# Reshaping a nanobody against an ABM domain protein

The surface this nanobody covers, on an ABM domain-containing protein from Hyphomicrobiales, combines helices, strands and loops. Leucine, methionine and valine side chains form a hydrophobic patch, accompanied by lysines, a glutamine, a histidine and an aspartate.

Target: MQSKVIELVSFSLKPSADPGAFLSDNAAVEAFCRGQEGFVSRRLSRDDNGGWVDCVEWESMEAAQAAAKAIGKAEGVGPWLAAIDMDGLAMRHLTVQAAL

Starting nanobody: QVQLVESGGGLVQTGDSLRLSCAASGRTDDANGYGWFRQAPGKERELVAAIFWIDGITYYADFAKGRFTISRDNAKNMLYLRMSSLKPEDTAVYYCAASEHLFYILQRRLVSYWGQGTQVTVSS

Predicted complex (target, then binder):
């Protein structure tokens, strides 16, 4: 039985970025995720202090890694990525140990 | 299976410019991020600049902003770092780096491939 994987990315937006535009640009990332083999779910969230977390569940580490490689050629994701302040961005892959 | 070979290091004076080159070979289409790191004696290896394949999006450490420029030549599989207004504190071994995941290049521990390094020494 393959373990599911959570891809967790935390970040802030650039000071010049508009959060509304960022959410509009997110549609390209949604389309990419829906087309990827092994995609389970995604939640893009923010806190009250301008912190963002993108939480994506994949069926396996192989699926997560394939998606990470494939997003590099995805149409339209550039503007979404350009809004992110790469300073302080953190990424983790977490193997699910228990779920309901 | 990406091989990275740096060149262009050397001894220069404060205020000089220098361009580092990195030749990438092997399965280069597996890389989604490229970057330069540096390591001064007795210090940890630190990110200098990164360039992502997508739209040429770049990142620079604070000390590099306004002085260093990262660029790629996709046809030649070359990565460059142009350094200007060099200071003695820029003295370090500079490493070319690549990662398979887009964001891994931003974190030293997650870098997939390293070059052997090229020494840059900036004298007073």
């Amino acid at each position: 039985m393959q373990s599911k994987v959570i891809e967790l990315v935390s970040f802030s937006l650039k000071p010049s970025a508009d959060p509304g535009a960022f959410l509009s640009d997110n549609a390209a990332v949604e389309a990419f995720c829906r087309g990827q083999e092994g995609f389970v779910s995604r939640r893009l969230s923010r806190d009250d202090n301008g912190g963002w977390v993108d939480c994506v569940e994949w069926e396996s580490m192989e699926a997560a890694q394939a998606a990470a490689k494939a997003i590099g050629k995805a149409e339209g994701v550039g503007p979404w990525l350009a809004a992110i302040d790469m300073d302080g961005l953190a990424m983790r892959h977490l193997t699910v140990q228990a779920a309901l | 299976q990406v091989q990275l070979v740096e060149s262009g290091g050397g001894l220069v004076q404060t205020g000089d410019s220098l361009r580092l080159s990195c030749a990438a070979s092997g399965r280069t289409d597996d890389a989604n991020g490229y970057g330069w790191f540096r390591q001064a004696p007795g210090k940890e290896r630190e990110l200098v600049a990164a360039i992502f394949w997508i739209d040429g999006i770049t990142y620079y450490a604070d000390f590099a902003k306004g002085r260093f420029t990262i660029s790629r030549d996709n046809a030649k599989n070359m990565l460059y770092l142009r350094m200007s207004s060099l200071k003695p504190e820029d003295t370090a071994v500079y490493y070319c780096a690549a990662s398979e995941h887009l964001f891994y290049i931003l974190q030293r521990r997650l870098v997939s491939y390293w070059g052997q390094g090229t020494q840059v020494t900036v004298s007073s």

Numbering is sequential along each chain, with no antibody scheme applied. Every structure and binding outcome here is computed; none is measured. Each round makes substitutions in the nanobody and compares the result with the incumbent, the best design so far.

## Round 1: D30Y+F103V

Asp30 in CDR1 forms a salt bridge with target Lys69, while Phe103 in CDR3 rests against target Val9, Leu81, Met86, Leu89 and Met91. Replacing both is predicted to destabilize the complex severely. No reliable binding arrangement emerges. Tyrosine cannot supply the charge and valine probably underfills the hydrophobic patch, so either could be responsible.

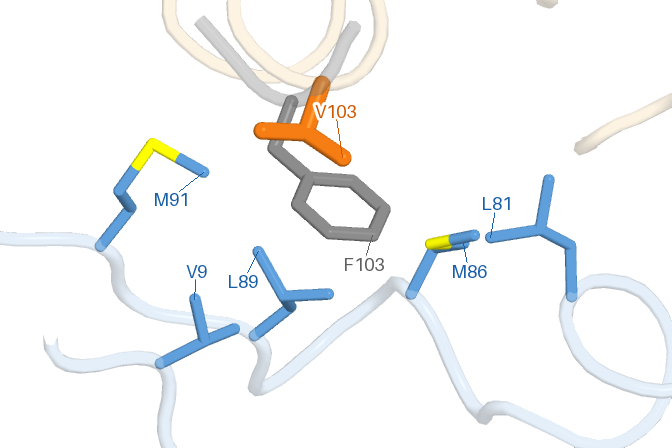
F103V beside target Val9, Leu81, Met86, Leu89 and Met91, with the old side chain gray, the new one orange and target residues blue. In every panel, a dashed line is a polar contact in that particular model; the discussion ignores those that don't recur across predictions.

## Round 2: I54T+Y104I

Ile54 in CDR2 touches target Val77, Gly78 and Leu81. Tyr104 in CDR3 lies against target Met91 and His93, hydrogen bonding to the latter. Predicted affinity is far lower, and the nanobody's placement becomes uncertain. Threonine brings a hydroxyl to a nonpolar surface and isoleucine lacks tyrosine's broad ring; both plausibly hurt.

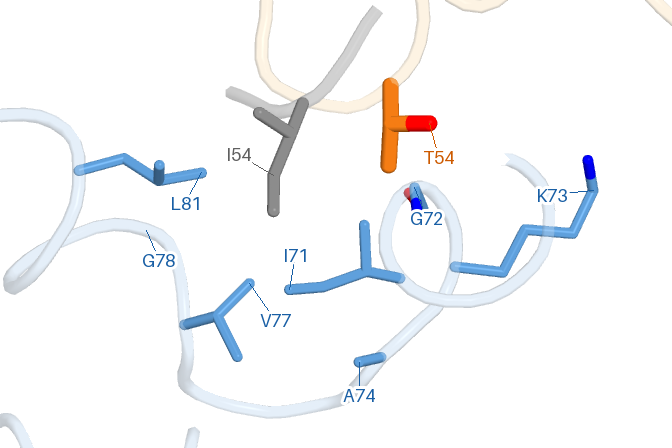
I54T, laid onto the earlier design's pose, near target Val77, Gly78 and Leu81.

## Round 3: I57V+H101R

Ile57 in CDR2 contacts target Leu81 and Ala82, and His101 in CDR3 touches target Ala68. The pair brings a large predicted gain and becomes the incumbent.

Val57 meets target Ala82 and Met86. Arg101 extends along target Gln65, Ala68 and Lys69 and hydrogen bonds to the Gln65 backbone. Elsewhere, nanobody Lys65 gains a salt bridge with target Asp87 and nanobody Leu102 a backbone hydrogen bond with target Ala68, while Tyr104 loses its bond to target His93. Arginine's reach is an attractive explanation, though this round cannot separate the substitutions.

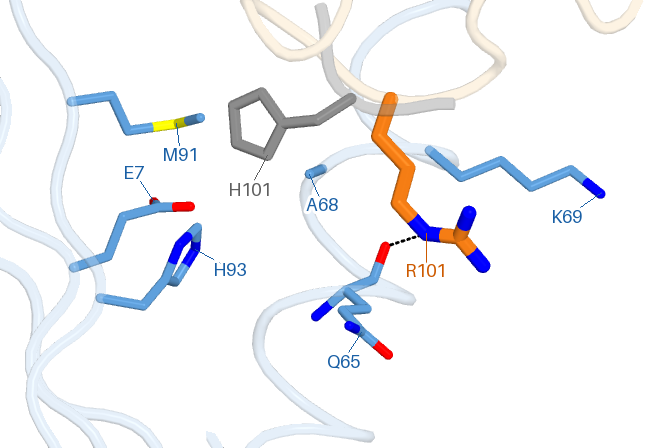
H101R with target Gln65, Ala68 and Lys69 among the surrounding residues.

## Round 4: E100W+F103Y

In CDR3, Glu100 forms a salt bridge with target Lys69, and Phe103 occupies the hydrophobic patch. Predicted affinity decreases sharply. The variant has no dependable modelled placement. Losing the charge pair may be costly, as may pushing a tyrosine hydroxyl among nonpolar side chains.

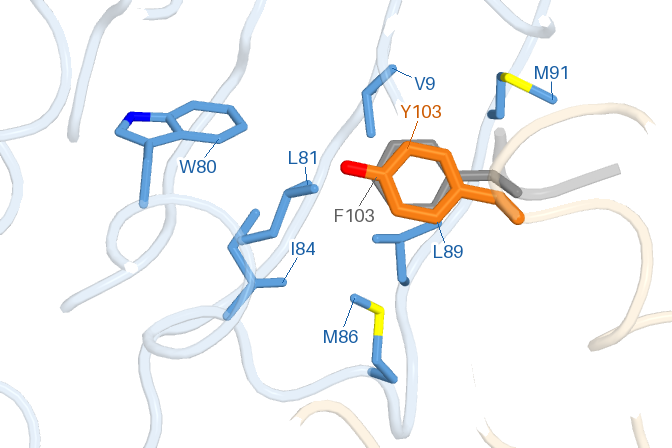
F103Y amid target Val9, Leu81, Met86, Leu89 and Met91.

## Round 5: I54V+R101H

Ile54 now touches target Gly78 and Leu81, while Arg101 lies along the helix carrying target Gln65. The result is a large predicted loss. Val54 keeps those contacts and adds target Gly72 and Val77. His101 turns toward target Glu7, Met91 and His93, retaining Ala68 but leaving Gln65 and Lys69. Giving up that stretch of helix is the likelier cost, despite a new hydrogen bond to Glu7.

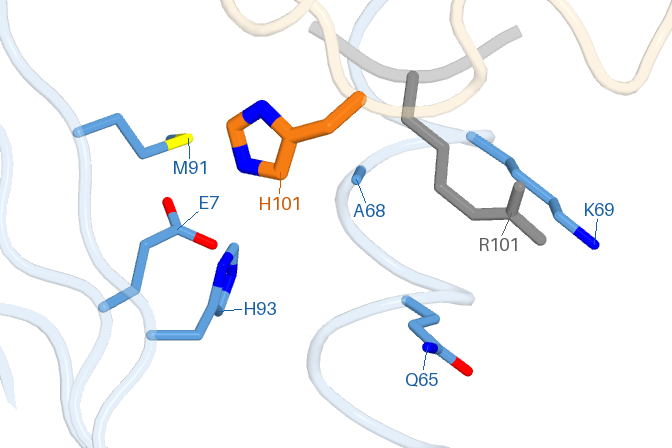
R101H among target Glu7, Gln65, Ala68, Lys69, Met91 and His93.

## Round 6: T58A+R101Y

Thr58 in CDR2 only grazes target Met86, whereas Arg101 bonds to the target's Gln65 backbone. These substitutions are predicted to destabilize the complex greatly. Ala58 makes no lasting contact. Tyr101 covers the same residues as arginine but lacks its hydrogen bond, and Glu100 loses its salt bridge to target Lys69. Covering the helix is apparently not enough.

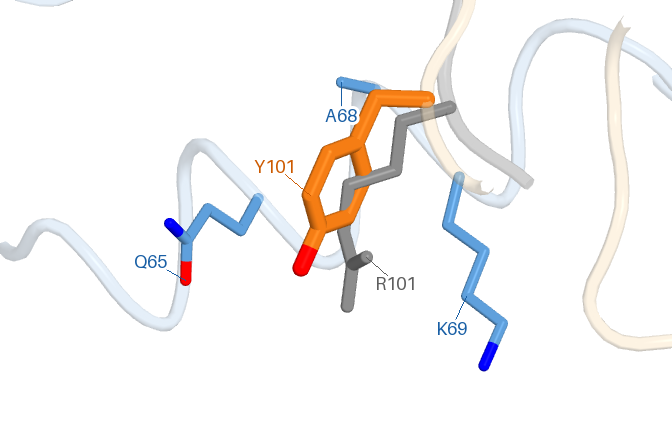
R101Y beside target Gln65, Ala68 and Lys69.

## Round 7: F103V+L106Y

Phe103 sits in the hydrophobic patch, and nearby Leu106 in CDR3 brushes target Leu89. Predicted affinity falls steeply, leaving no trustworthy picture of the interface. This second loss involving valine at 103 suggests that the patch needs a larger side chain, although Tyr106 may contribute.

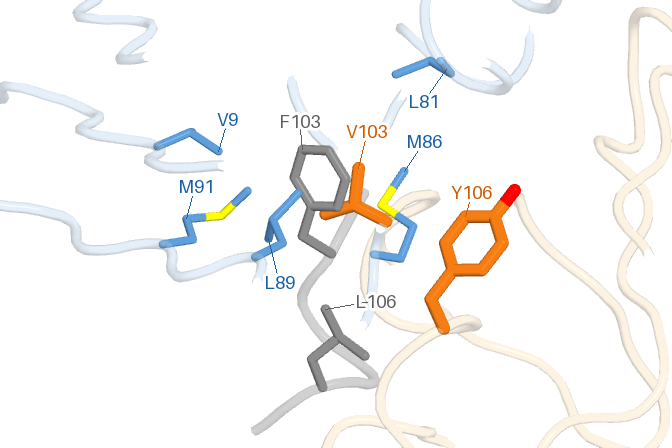
F103V+L106Y near target Val9, Leu81, Met86, Leu89 and Met91.

## Round 8: D29S+Q107L

Asp29 in CDR1 forms a salt bridge with target Lys73, and Gln107 in CDR3 hydrogen bonds to the backbone of target Met91. A large predicted loss follows, with the binding arrangement unresolved. Serine has no charge and leucine's side chain cannot hydrogen bond, so the pair may remove useful polar anchors.

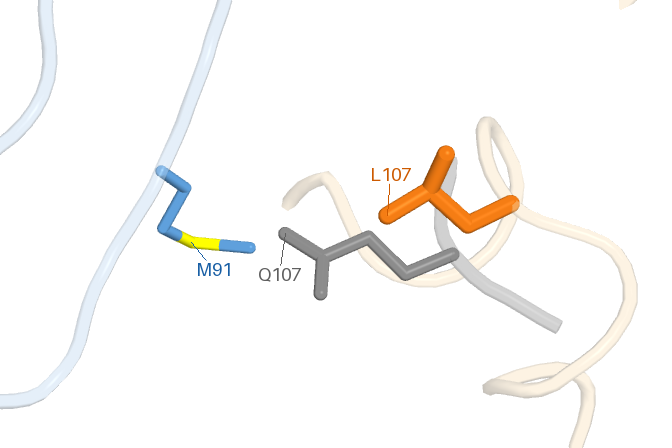
Q107L beside target Met91.

## Round 9: V57N+F103W

Val57 touches target Ala82 and Met86, while Phe103 spans the patch from target Val9 to Met91. Predicted affinity is essentially unchanged, and the incumbent stays. Asn57 hydrogen bonds to target Lys14 and the backbones of Leu81 and Ile84. Trp103 keeps most of phenylalanine's partners, exchanging Met91 for Ile84. The patch seems able to accept a larger aromatic ring, at least alongside Asn57.

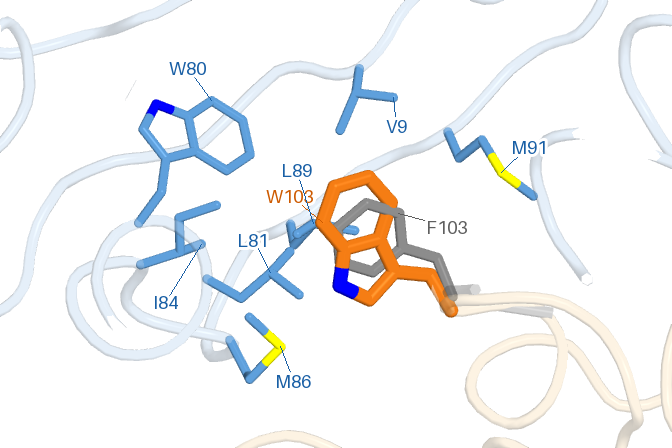
F103W among target Val9, Leu81, Ile84, Met86, Leu89 and Met91.

## Round 10: N32R+L106D

Asn32 in CDR1 hydrogen bonds to the backbones of target Ala68 and Lys69; Leu106 lightly touches target Leu89. The pair is predicted to destabilize the complex markedly, and no convincing placement is found. Arginine may be too long for asparagine's close approach, while aspartate puts a charge beside hydrophobic residues.

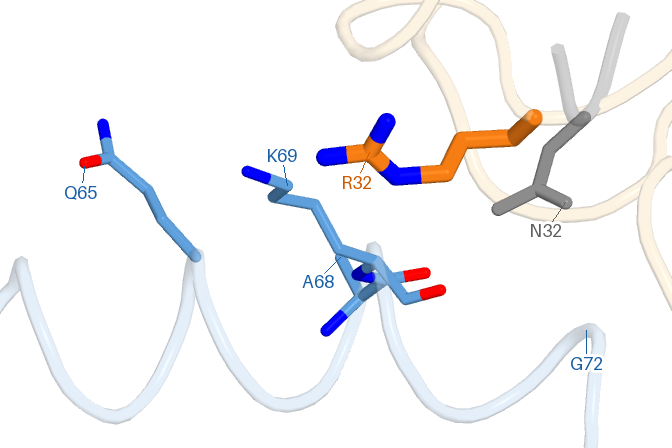
N32R near target Gln65, Ala68, Lys69 and Gly72.

## Round 11: R101K+Q107E

Arg101 and Gln107 hydrogen bond to the target backbone at Gln65 and Met91, respectively. With lysine and glutamate in their places, predicted affinity is lower. Lys101 still lies along the helix but without the hydrogen bond, and Glu107 has no consistent contact. Positive charge alone may not reproduce arginine's geometry, and glutamate cannot donate a hydrogen bond as glutamine does.

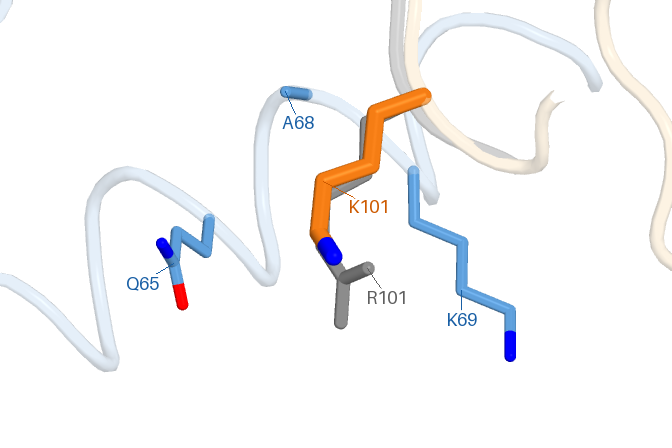
R101K beside target Gln65, Ala68 and Lys69.

## Round 12: L102M+Y104L

Leu102 in CDR3 touches target Ile71 and Leu81 and bonds through its backbone to Ala68. Tyr104 rests on target Met91 and His93. Predicted affinity decreases greatly. Met102 preserves leucine's contacts, but Leu104 only skims Met91. Arg101's hydrogen bond and nanobody Lys65's salt bridge also disappear. Removing the ring at 104 is the more likely cause, perhaps by letting the nanobody shift.

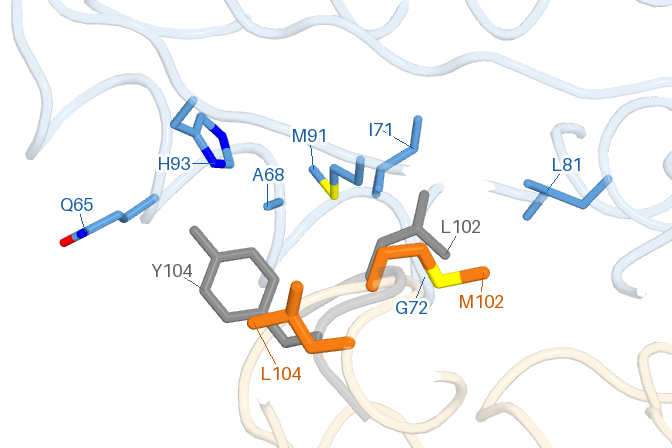
L102M+Y104L with target Ala68, Ile71, Leu81, Met91 and His93.

## Round 13: T58D+L110G

Thr58 has only marginal contact with target Met86, as does Leu110 in CDR3 with target Met91. There is no appreciable predicted gain or loss, so the incumbent remains. Asp58 still grazes Met86, and Gly110 makes no lasting contact. Both positions appear peripheral enough to tolerate these changes in chemistry.

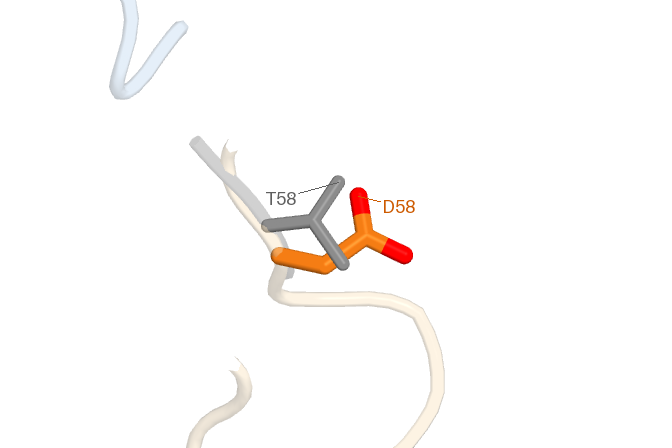
T58D, with no target residue close enough to be drawn.

## Round 14: T58I+R101V

Thr58 sits at the fringe near target Met86, and Arg101 reaches target Gln65. This variant has much lower predicted affinity. Ile58 makes no regular contact, while Val101 touches target Ala68 and Lys69 but falls short of Gln65. Since position 58 has accepted aspartate, shortening residue 101 is the stronger suspect.

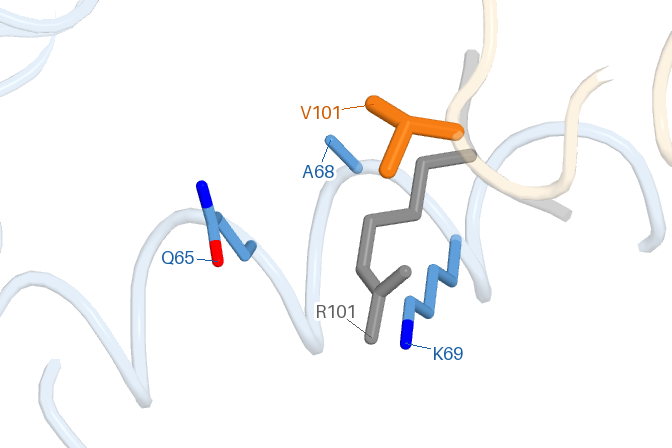
R101V beside target Gln65, Ala68 and Lys69.

## Round 15: D30P+Y104R

Asp30 lies against target Lys69, and Tyr104 against target Met91 and His93. The substitutions are predicted to destabilize the complex heavily, and its geometry is uncertain. Proline removes a charge and may constrain CDR1, while arginine may substitute poorly for an aromatic ring against methionine.

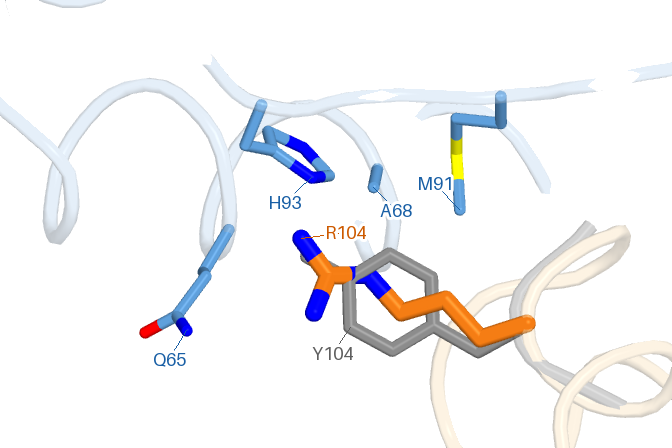
Y104R, laid onto the earlier design's pose, near target Met91 and His93.

## Round 16: D30S+R101T

Asp30 and Arg101 both contact target Lys69, with the arginine continuing to Ala68 and Gln65. Exchanging them for small polar residues gives a large predicted loss. Ser30 merely brushes target Lys73, and Thr101 has only faint contact with target Ala68, Lys69 and Met91. Both seem too short to hold the helix.

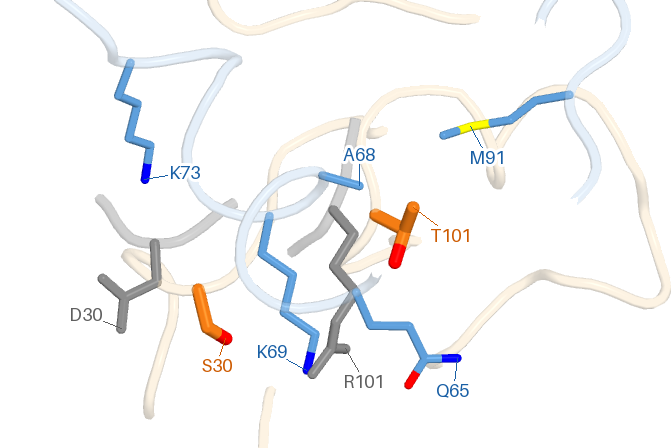
D30S+R101T near target Gln65, Ala68, Lys69, Lys73 and Met91.

## Round 17: A31I+I54V

Ala31 in CDR1 has no persistent target contact, and Ile54 touches target Gly78 and Leu81. Predicted affinity increases, making this variant the incumbent. Ile31 also stays clear of the target, and Val54 keeps the same partners, so the contacts do not explain the gain. Valine is evidently acceptable here, which points further toward R101H as the cause of the loss in round 5.

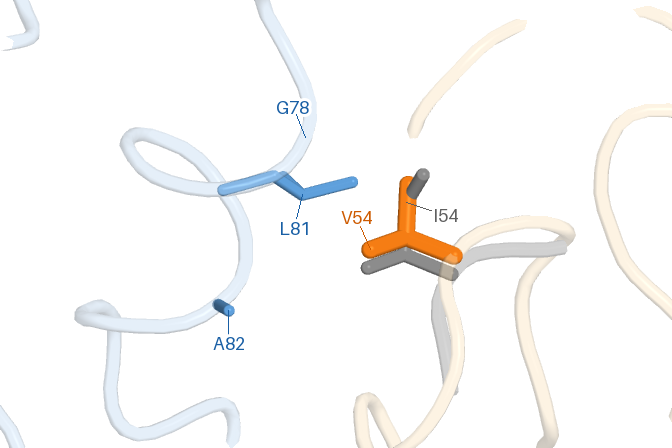
I54V beside target Gly78, Leu81 and Ala82.

## Round 18: N32D+Y104T

Asn32 bonds to the target backbone at Ala68 and Lys69, while Tyr104 covers target Met91 and His93. Against the new incumbent, predicted affinity is lower. Asp32 only grazes target Gly72, and Thr104 scarcely reaches Met91. Nanobody Trp53 also loses contact with target Ile71 and Leu81. Aspartate lacks asparagine's donor group and threonine offers little surface, so both may contribute.

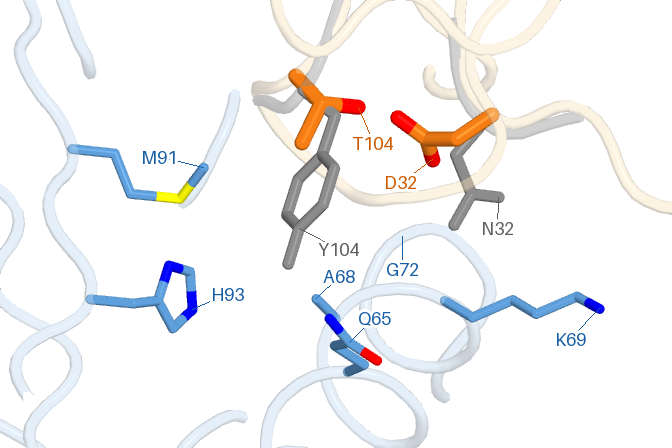
N32D+Y104T with target Ala68, Lys69, Gly72, Met91 and His93.

## The resulting nanobody

The best design comes from round 17 and carries A31I+I54V+I57V+H101R. Its predicted affinity is far higher than that of the starting nanobody, and its interface is modelled with confidence.

Final nanobody: QVQLVESGGGLVQTGDSLRLSCAASGRTDDINGYGWFRQAPGKERELVAAIFWVDGVTYYADFAKGRFTISRDNAKNMLYLRMSSLKPEDTAVYYCAASERLFYILQRRLVSYWGQGTQVTVSS

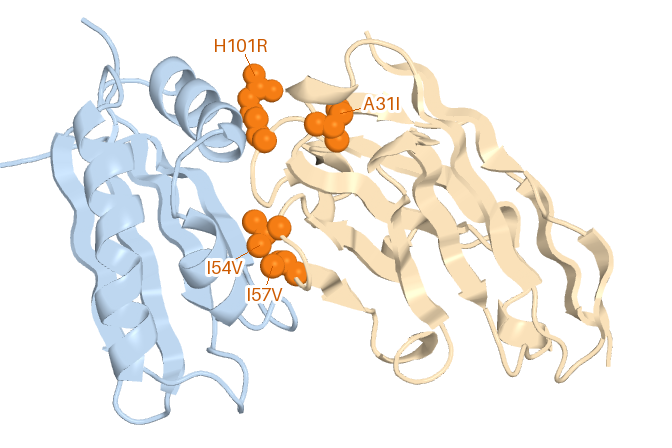
The whole final complex, with the target pale blue, the nanobody pale orange and side chains that differ from the start as orange spheres.

## What this target wants from a binder

The predictions favor a large aromatic residue at nanobody position 103, against target Val9, Leu81, Met86, Leu89 and Met91. Phenylalanine is retained and tryptophan appears tolerable. Nanobody Phe52, Trp53, Val54, Val57 and Leu102 extend this hydrophobic coverage. Tyrosine is favored at 104, probably for its ring, since its hydrogen bond to target His93 is absent from the best design and returns in several poorer ones.

Along the target helix, the predictions favor arginine at 101, which combines length with a hydrogen bond to the Gln65 backbone. Nanobody Asn32 and Gln107 also engage the target backbone. Acidic residues at 29, 30 and 100 complement target Lys73 and Lys69, and framework Lys65 pairs with target Asp87.

The changes to avoid are replacing Arg101, shrinking Phe103, removing the ring at 104, and stripping away those donors or acidic groups. Positions 58 and 110 look more permissive. Because every substitution was tested with a partner, the advice is firmest at 101 and 104, where several different replacements all accompany predicted losses.